# An antibody Fv against the immunity protein Imm1

The target is the immunity protein Imm1 from Micromonospora, or possibly one domain of it. The site considered here consists mostly of β-strands and loops, and mixes hydrophobic, polar and charged side chains.

Target sequence: MNAPLQAWIGDTCTIVAGPADLDAVLDRVPSNGMSLVSEDGVQTLFVNLAGHQSGLTWEDATDILLSWGPLPPGAPPGQTFDDAEDAFADPWFAARNAEPFEISEDVARQAAHEFLRTGLRPTIVQWVEKP

The binder is an antibody Fv whose heavy-chain and light-chain residues are marked HC and LC; numbering is sequential along each chain.

Starting binder: VH: EVQLQQSGPELVQPGASVKISCKTSGYTSNIHLMHWVKQSHGKSLEWIGGIFIDFGAVSYKQSFKDKATLTVDKSSSTAYMELNSLTSEDSAVYYCATSRFDYWGQGTLVTVSA VL: DILLTQSPAILSVSPGERVSFSCRASQSIGNKLHWFQQRINGSPRLLIEYVTNLQSGIPSRFSGSGSGTDFTLTINSVESEDIADYYCQQNISQFSTFGSGTKLEIK

Predicted structure:
């Protein structure tokens, strides 16, 4: 079992020890989002829930990454683009009828559960590295 | 190379509002977060809030929640902070900064005088 | 609320001396602690990210250490250009916080 997460809404921290705790805080995510932080403070998954316009940001000691849509069939888990121009050039995103970064709330919630389970950056979305 | 250019100094009356701009250049991709920071004369830095540009989500420090409003115009690569109901306590230099605080604007002096 | 307490408020030293700046957090912040320099009339400048990561262009005489709640910025041999205010900053919570600052003066 992985260590619990810290769920931060503003300066208020809630300990997330299991899936039920996580669902409870995800149900309370305000319009300005929520941060899920690893026990050691090194990794942060920022979660914004807004229906089909949901999104994620990942931060660790080396990278800041923005979720860039759901993982398409056949793509490697956690596929990452080095910059947005490469991501926009991808035929999969060129054909999308939505903003490139948008994911469903269900995908965002699944990604949060993946982080709790693995202690690692979620792999069920594509990512773009920010400068 | 990232550059942040802020709007010029403001001299305003108590009770008024001011809107400060922060224009980014040198990016070829969307920046995801812009921070705003207050520094009163001779005092420490105070984080005001940040705006997640791609999501529209805004986070404010509690003490600034009713004072500041953060917005962004993606088409012009410009972030904005509006300060309302100004008092002398709001006189300060205001900075914008990128997600990792590795790039800062030059600061905007706001002076609230009778 | 996460409070960052910097001590001392003022450091006054001679050129060439080794100096250390203390930053203490009111609760554990892991390694999400960063150091900034601000010279008079200048914008803040990021020196060190994530406790120990020296930013590009920052002289190697600057270093950082610590974890959890206790953090230190060190200048091995102070130079006159190091006259500035120094701030620690945390971003483990949704609301970033800056420390109270330490002013470095050269005798």
């Amino acid at each position: 079992m992985n260590a619990p997460l810290q769920a931060w809404i503003g300066d208020t921290c809630t300990i997330v020890a299991g899936p039920a705790d996580l669902d409870a805080v995800l149900d309370r995510v305000p319009s300005n989002g929520m941060s899920l932080v690893s026990e050691d403070g090194v990794q942060t998954l920022f979660v914004n829930l807004a229906g089909h316009q949901s999104g994620l940001t990942w931060e660790d000691a080396t990278d800041i990454l923005l979720s860039w849509g759901p993982l398409p069939p056949g793509a490697p888990p956690g596929q990452t683009f080095d910059d947005a121009e490469d991501a926009f050039a991808d035929p999969w995103f060129a054909a999308r009828n939505a903003e490139p970064f948008e994911i469903s709330e269900d995908v965002a919630r699944q990604a949060a559960h993946e982080f709790l389970r693995t202690g690692l950056r979620p792999t069920i979305v594509q990512w773009v590295e920010k400068p | 190379e990232v550059q942040l250019q802020q709007s010029g100094p403001e001299l305003v009356q108590p009770g008024a509002s001011v809107k400060i701009s922060c224009k980014t250049s040198g990016y070829t991709s969307n920046i995801h977060l812009m921070h705003w920071v207050k520094q009163s004369h001779g005092k420490s830095l105070e984080w005001i809030g940040g705006i997640f540009i791609d999501f529209g989500a805004v986070s404010y420090k509690q003490s600034f929640k009713d004072k500041a409003t953060l917005t962004v115009d993606k088409s012009s690569s410009t972030a904005y902070m509006e300060l309302n109901s100004l008092t002398s306590e709001d006189s300060a230099v205001y900075y914008c900064a990128t997600s990792r605080f590795d790039y800062w604007g030059q600061g905007t002096l706001v002076t609230v005088s009778a | 609320d996460i409070l960052l307490t910097q001590s001392p408020a003022i450091l006054s030293v001679s050129p060439g001396e080794r100096v250390s700046f203390s930053c203490r957090a009111s609760q554990s912040i892991g390694n999400k602690l960063h150091w900034f320099q601000q010279r008079i009339n200048g914008s803040p400048r990021l020196l060190i990210e994530y406790v120990t990561n020296l930013q590009s262009g920052i002289p190697s005489r600057f270093s950082g250490s610590g974890s959890g709640t206790d953090f230190t910025l060190t200048i091995n041999s102070v130079e006159s250009e190091d006259i500035a205010d120094y701030y620690c900053q945390q971003n483990i919570s949704q609301f970033s916080t800056f420390g109270s600052g330490t002013k470095l003066e050269i005798k």

All structures and changes in binding described here are predicted, not measured. Each mutant is compared with the template, the best design up to that point. The starting binder has no reliably modelled position on the target, so its contacts are unknown.

## The binding loops of both chains

The first replacement, HC F55→I, exchanges an aromatic ring in CDR-H2 for a branched aliphatic side chain. The binder is now predicted to bind the target less readily. Its placement remains uncertain, so no contact explains the loss.

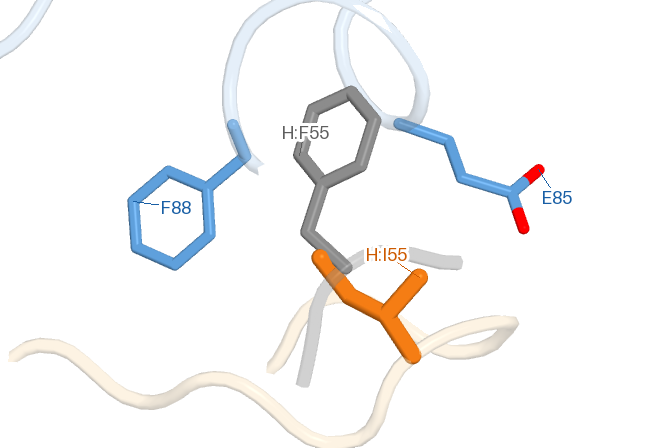
HC F55→I near target E85 and F88, with the old binder laid onto the new pose; in close-ups the old side chain is gray, the new one orange and target residues blue. In every panel, a dashed line is a polar contact in that particular model; only those that persist from model to model count as bonds in the text.

LC F95→I makes the same exchange in CDR-L3, where the phenylalanine has no known partner. Predicted binding is on par with that of the template. The mutant also lacks a dependable pose, and the replacement is not kept.

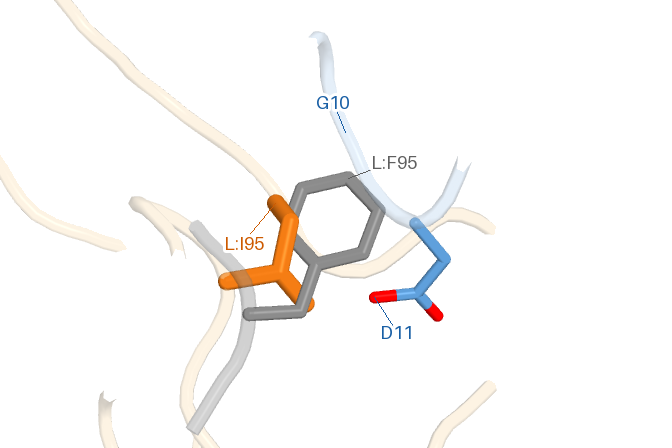
LC F95→I with target G10 and D11.

LC G30→E puts a negative charge in place of a CDR-L1 glycine. The computed effect is unfavorable for binding. Glycine allows backbone shapes that other residues resist, which may matter here, but the position of the complex is unresolved.

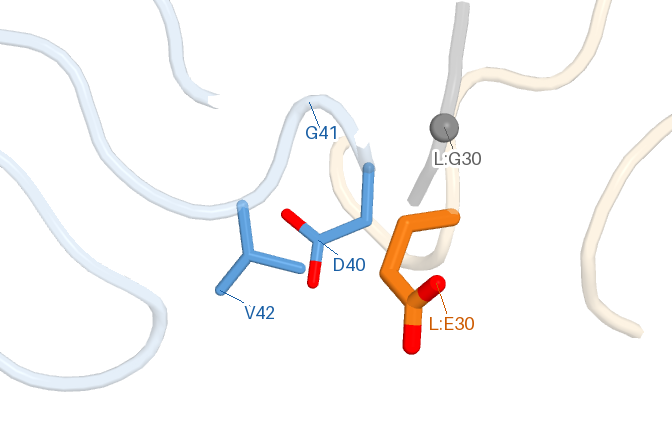
LC G30→E with target D40, G41 and V42.

LC Y50→D trades a large aromatic side chain in CDR-L2 for a short acidic one. The predicted outcome is a loss of binding. No trustworthy contacts emerge, although aspartate offers much less surface for packing.

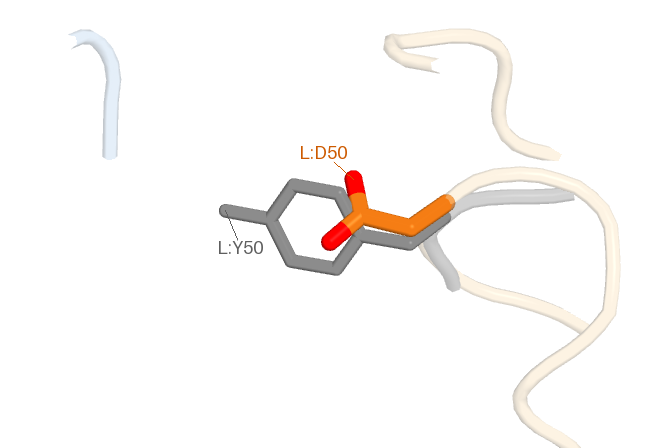
LC Y50→D, with the old binder laid onto the new pose and no target residue close enough to draw.

LC G30→H returns to the glycine with a polar ring. The modelled complex weakens, and its geometry is still in doubt. Since two unlike side chains both lose ground, the cost may lie in giving up glycine itself.

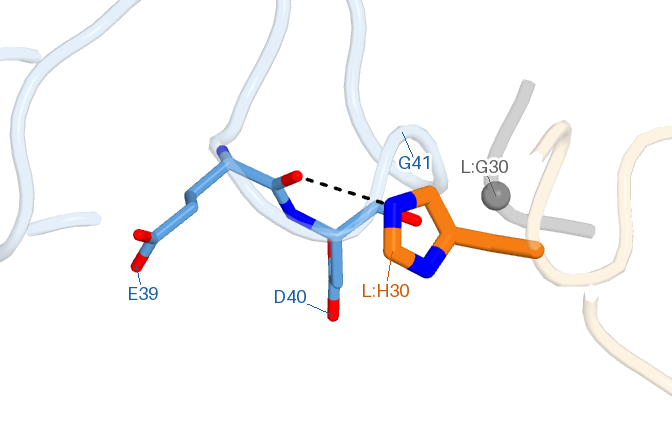
LC G30→H with target E39, D40 and G41.

HC R100→K keeps the positive charge in CDR-H3 while exchanging a guanidinium group for an amine. The change decreases predicted affinity. Lysine has fewer hydrogen-bond donors, but without a credible pose that explanation is only a possibility.

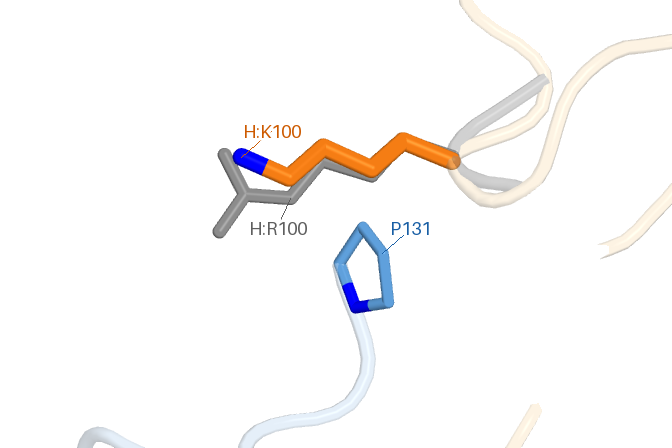
HC R100→K near target P131, with the old binder laid onto the new pose.

HC F55→M substitutes a flexible hydrophobic chain for the ring. The binder is expected to bind less readily, and again cannot be placed with confidence. Together with the isoleucine mutant, this suggests that hydrophobicity alone is not enough here.

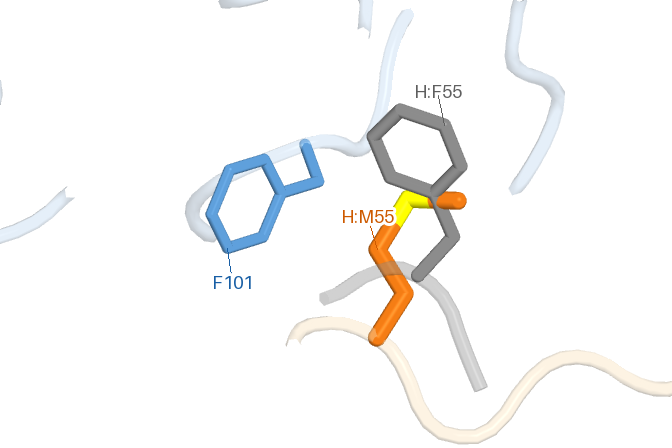
HC F55→M near target F101, with the old binder laid onto the new pose.

HC F52→W enlarges another CDR-H2 aromatic whose partners are unknown. Predicted binding is worse than that of the template. The model is too uncertain to show why, and the starting binder remains the template.

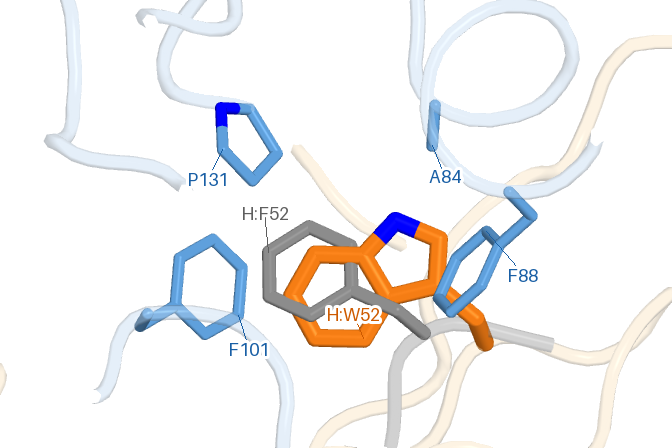
HC F52→W near target A84, F88, F101 and P131, with the old binder laid onto the new pose.

## CDR-H2 and CDR-H3

HC S59→H replaces a small hydroxyl side chain in CDR-H2, with no established contacts, by an imidazole ring. The predicted effect is strongly favorable for binding. The complex now has a well-defined pose, in which HC H59 packs against target N32 and hydrogen-bonds to its backbone. Histidine reaches farther than serine and combines a flat surface with polar nitrogens, so it plausibly anchors the binder to this target loop. The mutant becomes the template.

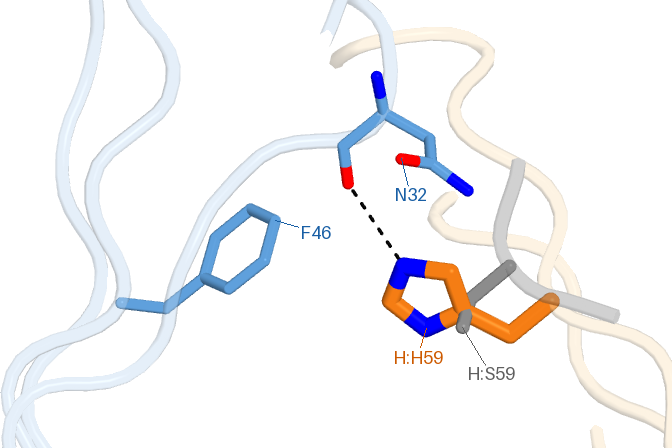
HC S59→H with target N32 and F46.

HC R100→N removes an arginine that, in this template, forms a salt bridge with target E59, hydrogen-bonds to the backbone of target D60 and A61, and lies against target I64. The computed outcome is a large loss of binding. The binder no longer has a reliable placement, and the template is unchanged. Asparagine is short and neutral, and probably cannot engage this acidic stretch. The earlier lysine mutant, though made in the starting binder, hints that the guanidinium group matters as well as the charge.

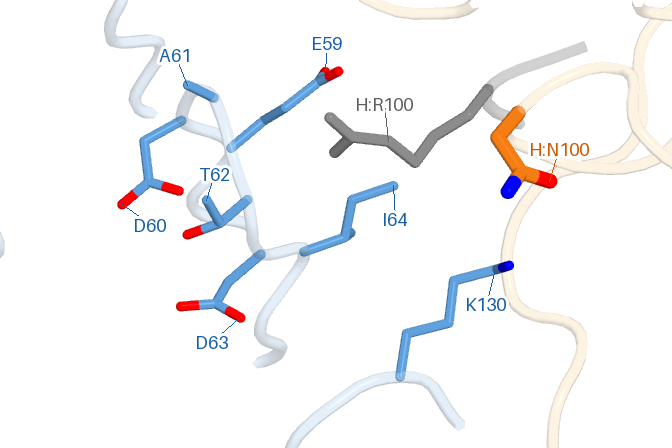
HC R100→N with target E59, D60, A61 and I64.

HC F52→R puts a long, charged side chain in place of a ring that packs against target F46. The modelled complex strengthens, and the replacement is carried forward. HC R52 still rests on target F46 and gains no salt bridge or hydrogen bond, so the contacts alone do not explain the improvement. A cation–π interaction with the target's ring is one possibility; the tryptophan tried earlier could not supply such a charge.

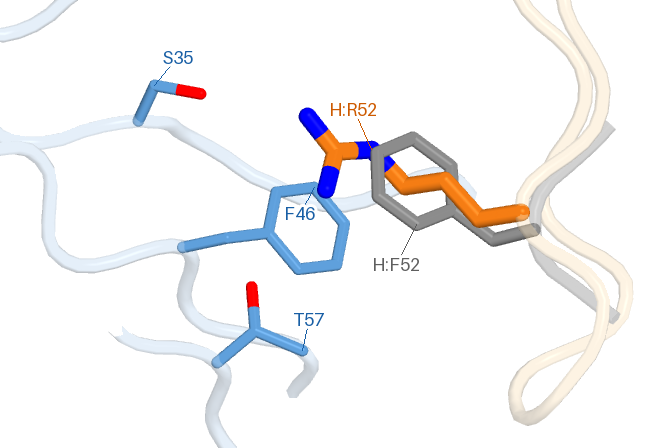
HC F52→R with target S35, F46 and T57.

## The light-chain contacts and HC position 55

LC I92→L moves the branch point of a CDR-L3 side chain that nestles against target W8 and V37. The change greatly decreases predicted affinity. The pose becomes uncertain, and isoleucine is retained. The two residues have the same size and similar hydrophobicity, so shape is the likely cause: β-branching may fit this patch or hold the loop in a suitable conformation.

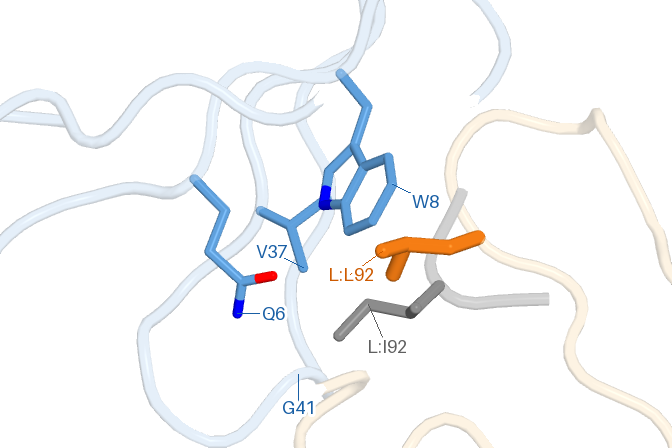
LC I92→L with target Q6, W8, V37 and G41.

HC F55→Y adds a hydroxyl to a ring that contacts target F46, N48, G55, L56, T57, L66 and F101. The binder is predicted to bind less readily, so phenylalanine stays. The tyrosine keeps contact with target F46, N48 and G55 and hydrogen-bonds to the backbone of target L56, but the rest of the packing is lost. Elsewhere, HC R100 gains a hydrogen bond to the backbone of target D63, while HC D54 loses its salt bridge with target K130 and LC Y50 leaves target V42.

The hydroxyl appears to shift the ring and disturb the wider interface, at a cost the new hydrogen bonds do not repay. With isoleucine and methionine also unfavorable in the starting binder, this position seems to prefer an unsubstituted aromatic ring.

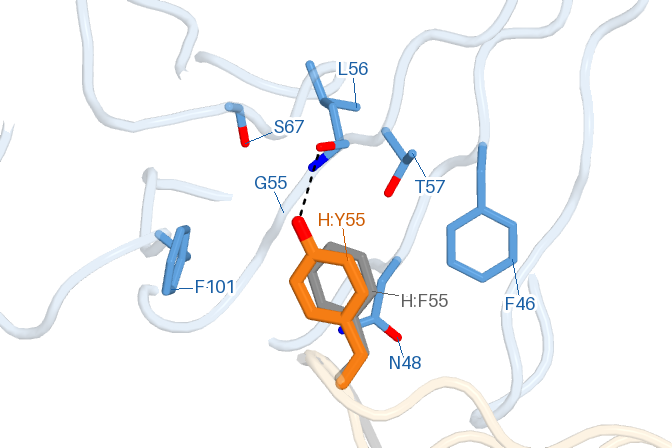
HC F55→Y with target F46, N48, G55, L56, T57 and F101.

LC F95→I is now made in a template where the phenylalanine lies against target G10 and D11. Predicted binding is better than that of the template, and the replacement is kept. Isoleucine touches the same target residues, while HC I31, on the other chain, gains contact with target P131. The smaller side chain may let the whole Fv settle more closely. The same replacement was neutral in the starting binder, which shows how its value can depend on the rest of the design.

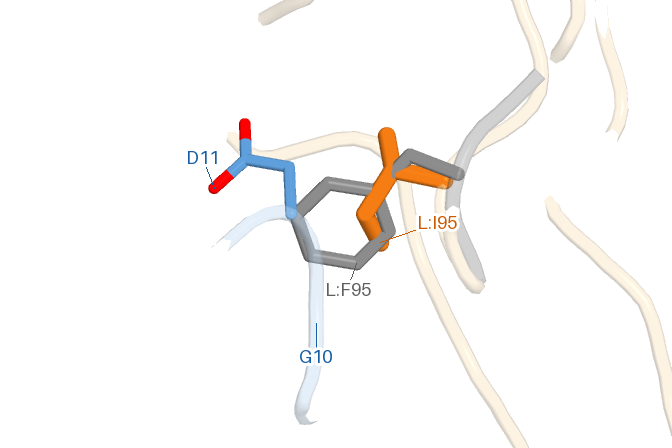
LC F95→I with target G10 and D11.

LC K32→Q removes the charge from a CDR-L1 lysine that packs against target G41 and hydrogen-bonds to target T44. The computed effect is strongly unfavorable for binding. No dependable pose remains, and lysine is retained. Glutamine can also form hydrogen bonds, so the missing property is probably lysine's reach or its positive charge near an acidic surface.

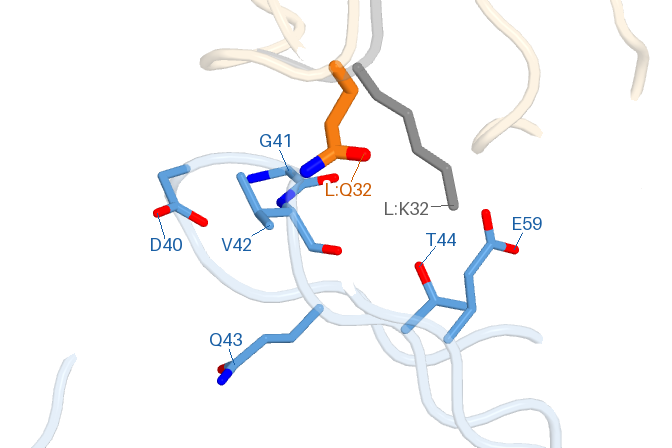
LC K32→Q laid onto the earlier design's pose, with target D40, G41, V42, T44 and E59.

## The interface as a whole

The best design carries HC S59→H + HC F52→R + LC F95→I. It is predicted to bind far better than the starting binder, with a confidently modelled interface.

Final binder: VH: EVQLQQSGPELVQPGASVKISCKTSGYTSNIHLMHWVKQSHGKSLEWIGGIRIDFGAVHYKQSFKDKATLTVDKSSSTAYMELNSLTSEDSAVYYCATSRFDYWGQGTLVTVSA VL: DILLTQSPAILSVSPGERVSFSCRASQSIGNKLHWFQQRINGSPRLLIEYVTNLQSGIPSRFSGSGSGTDFTLTINSVESEDIADYYCQQNISQISTFGSGTKLEIK

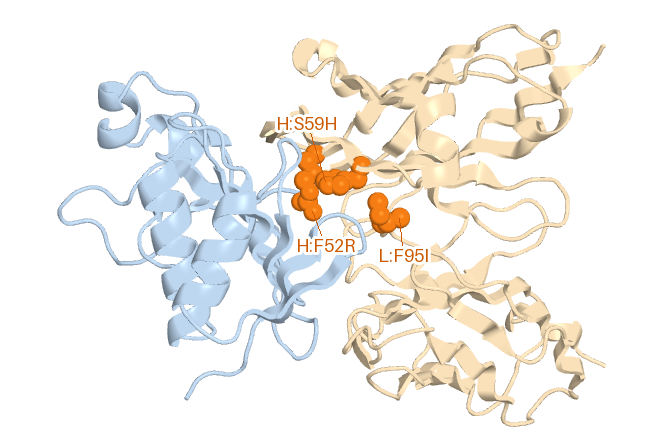
The final complex, with the target pale blue, the binder pale orange and side chains that differ from the start shown as orange spheres.

In CDR-H2, the predictions favor histidine at HC 59 to engage target N32, arginine at HC 52 against target F46, and phenylalanine at HC 55 on the broad patch that includes target L66 and F101. Beside the target's acidic residues, they favor long, positive side chains: HC R100 at target E59 and LC K32 at target T44. In CDR-L3, they favor isoleucine both at LC 92, against target W8 and V37, and at LC 95, beside target G10 and D11.

Other modelled contacts support this core, although no mutant tests them directly in this pose. HC D54 pairs with target K130, LC Y50 hydrogen-bonds to target E59, and LC Q94 hydrogen-bonds to target G10, G33 and S35.

The predictions argue against neutralizing HC R100 or LC K32, adding a hydroxyl at HC 55, and treating leucine as equivalent to isoleucine at LC 92. More tentatively, since the evidence comes from uncertain poses, they also favor keeping LC G30 and LC Y50 and avoiding tryptophan at HC 52.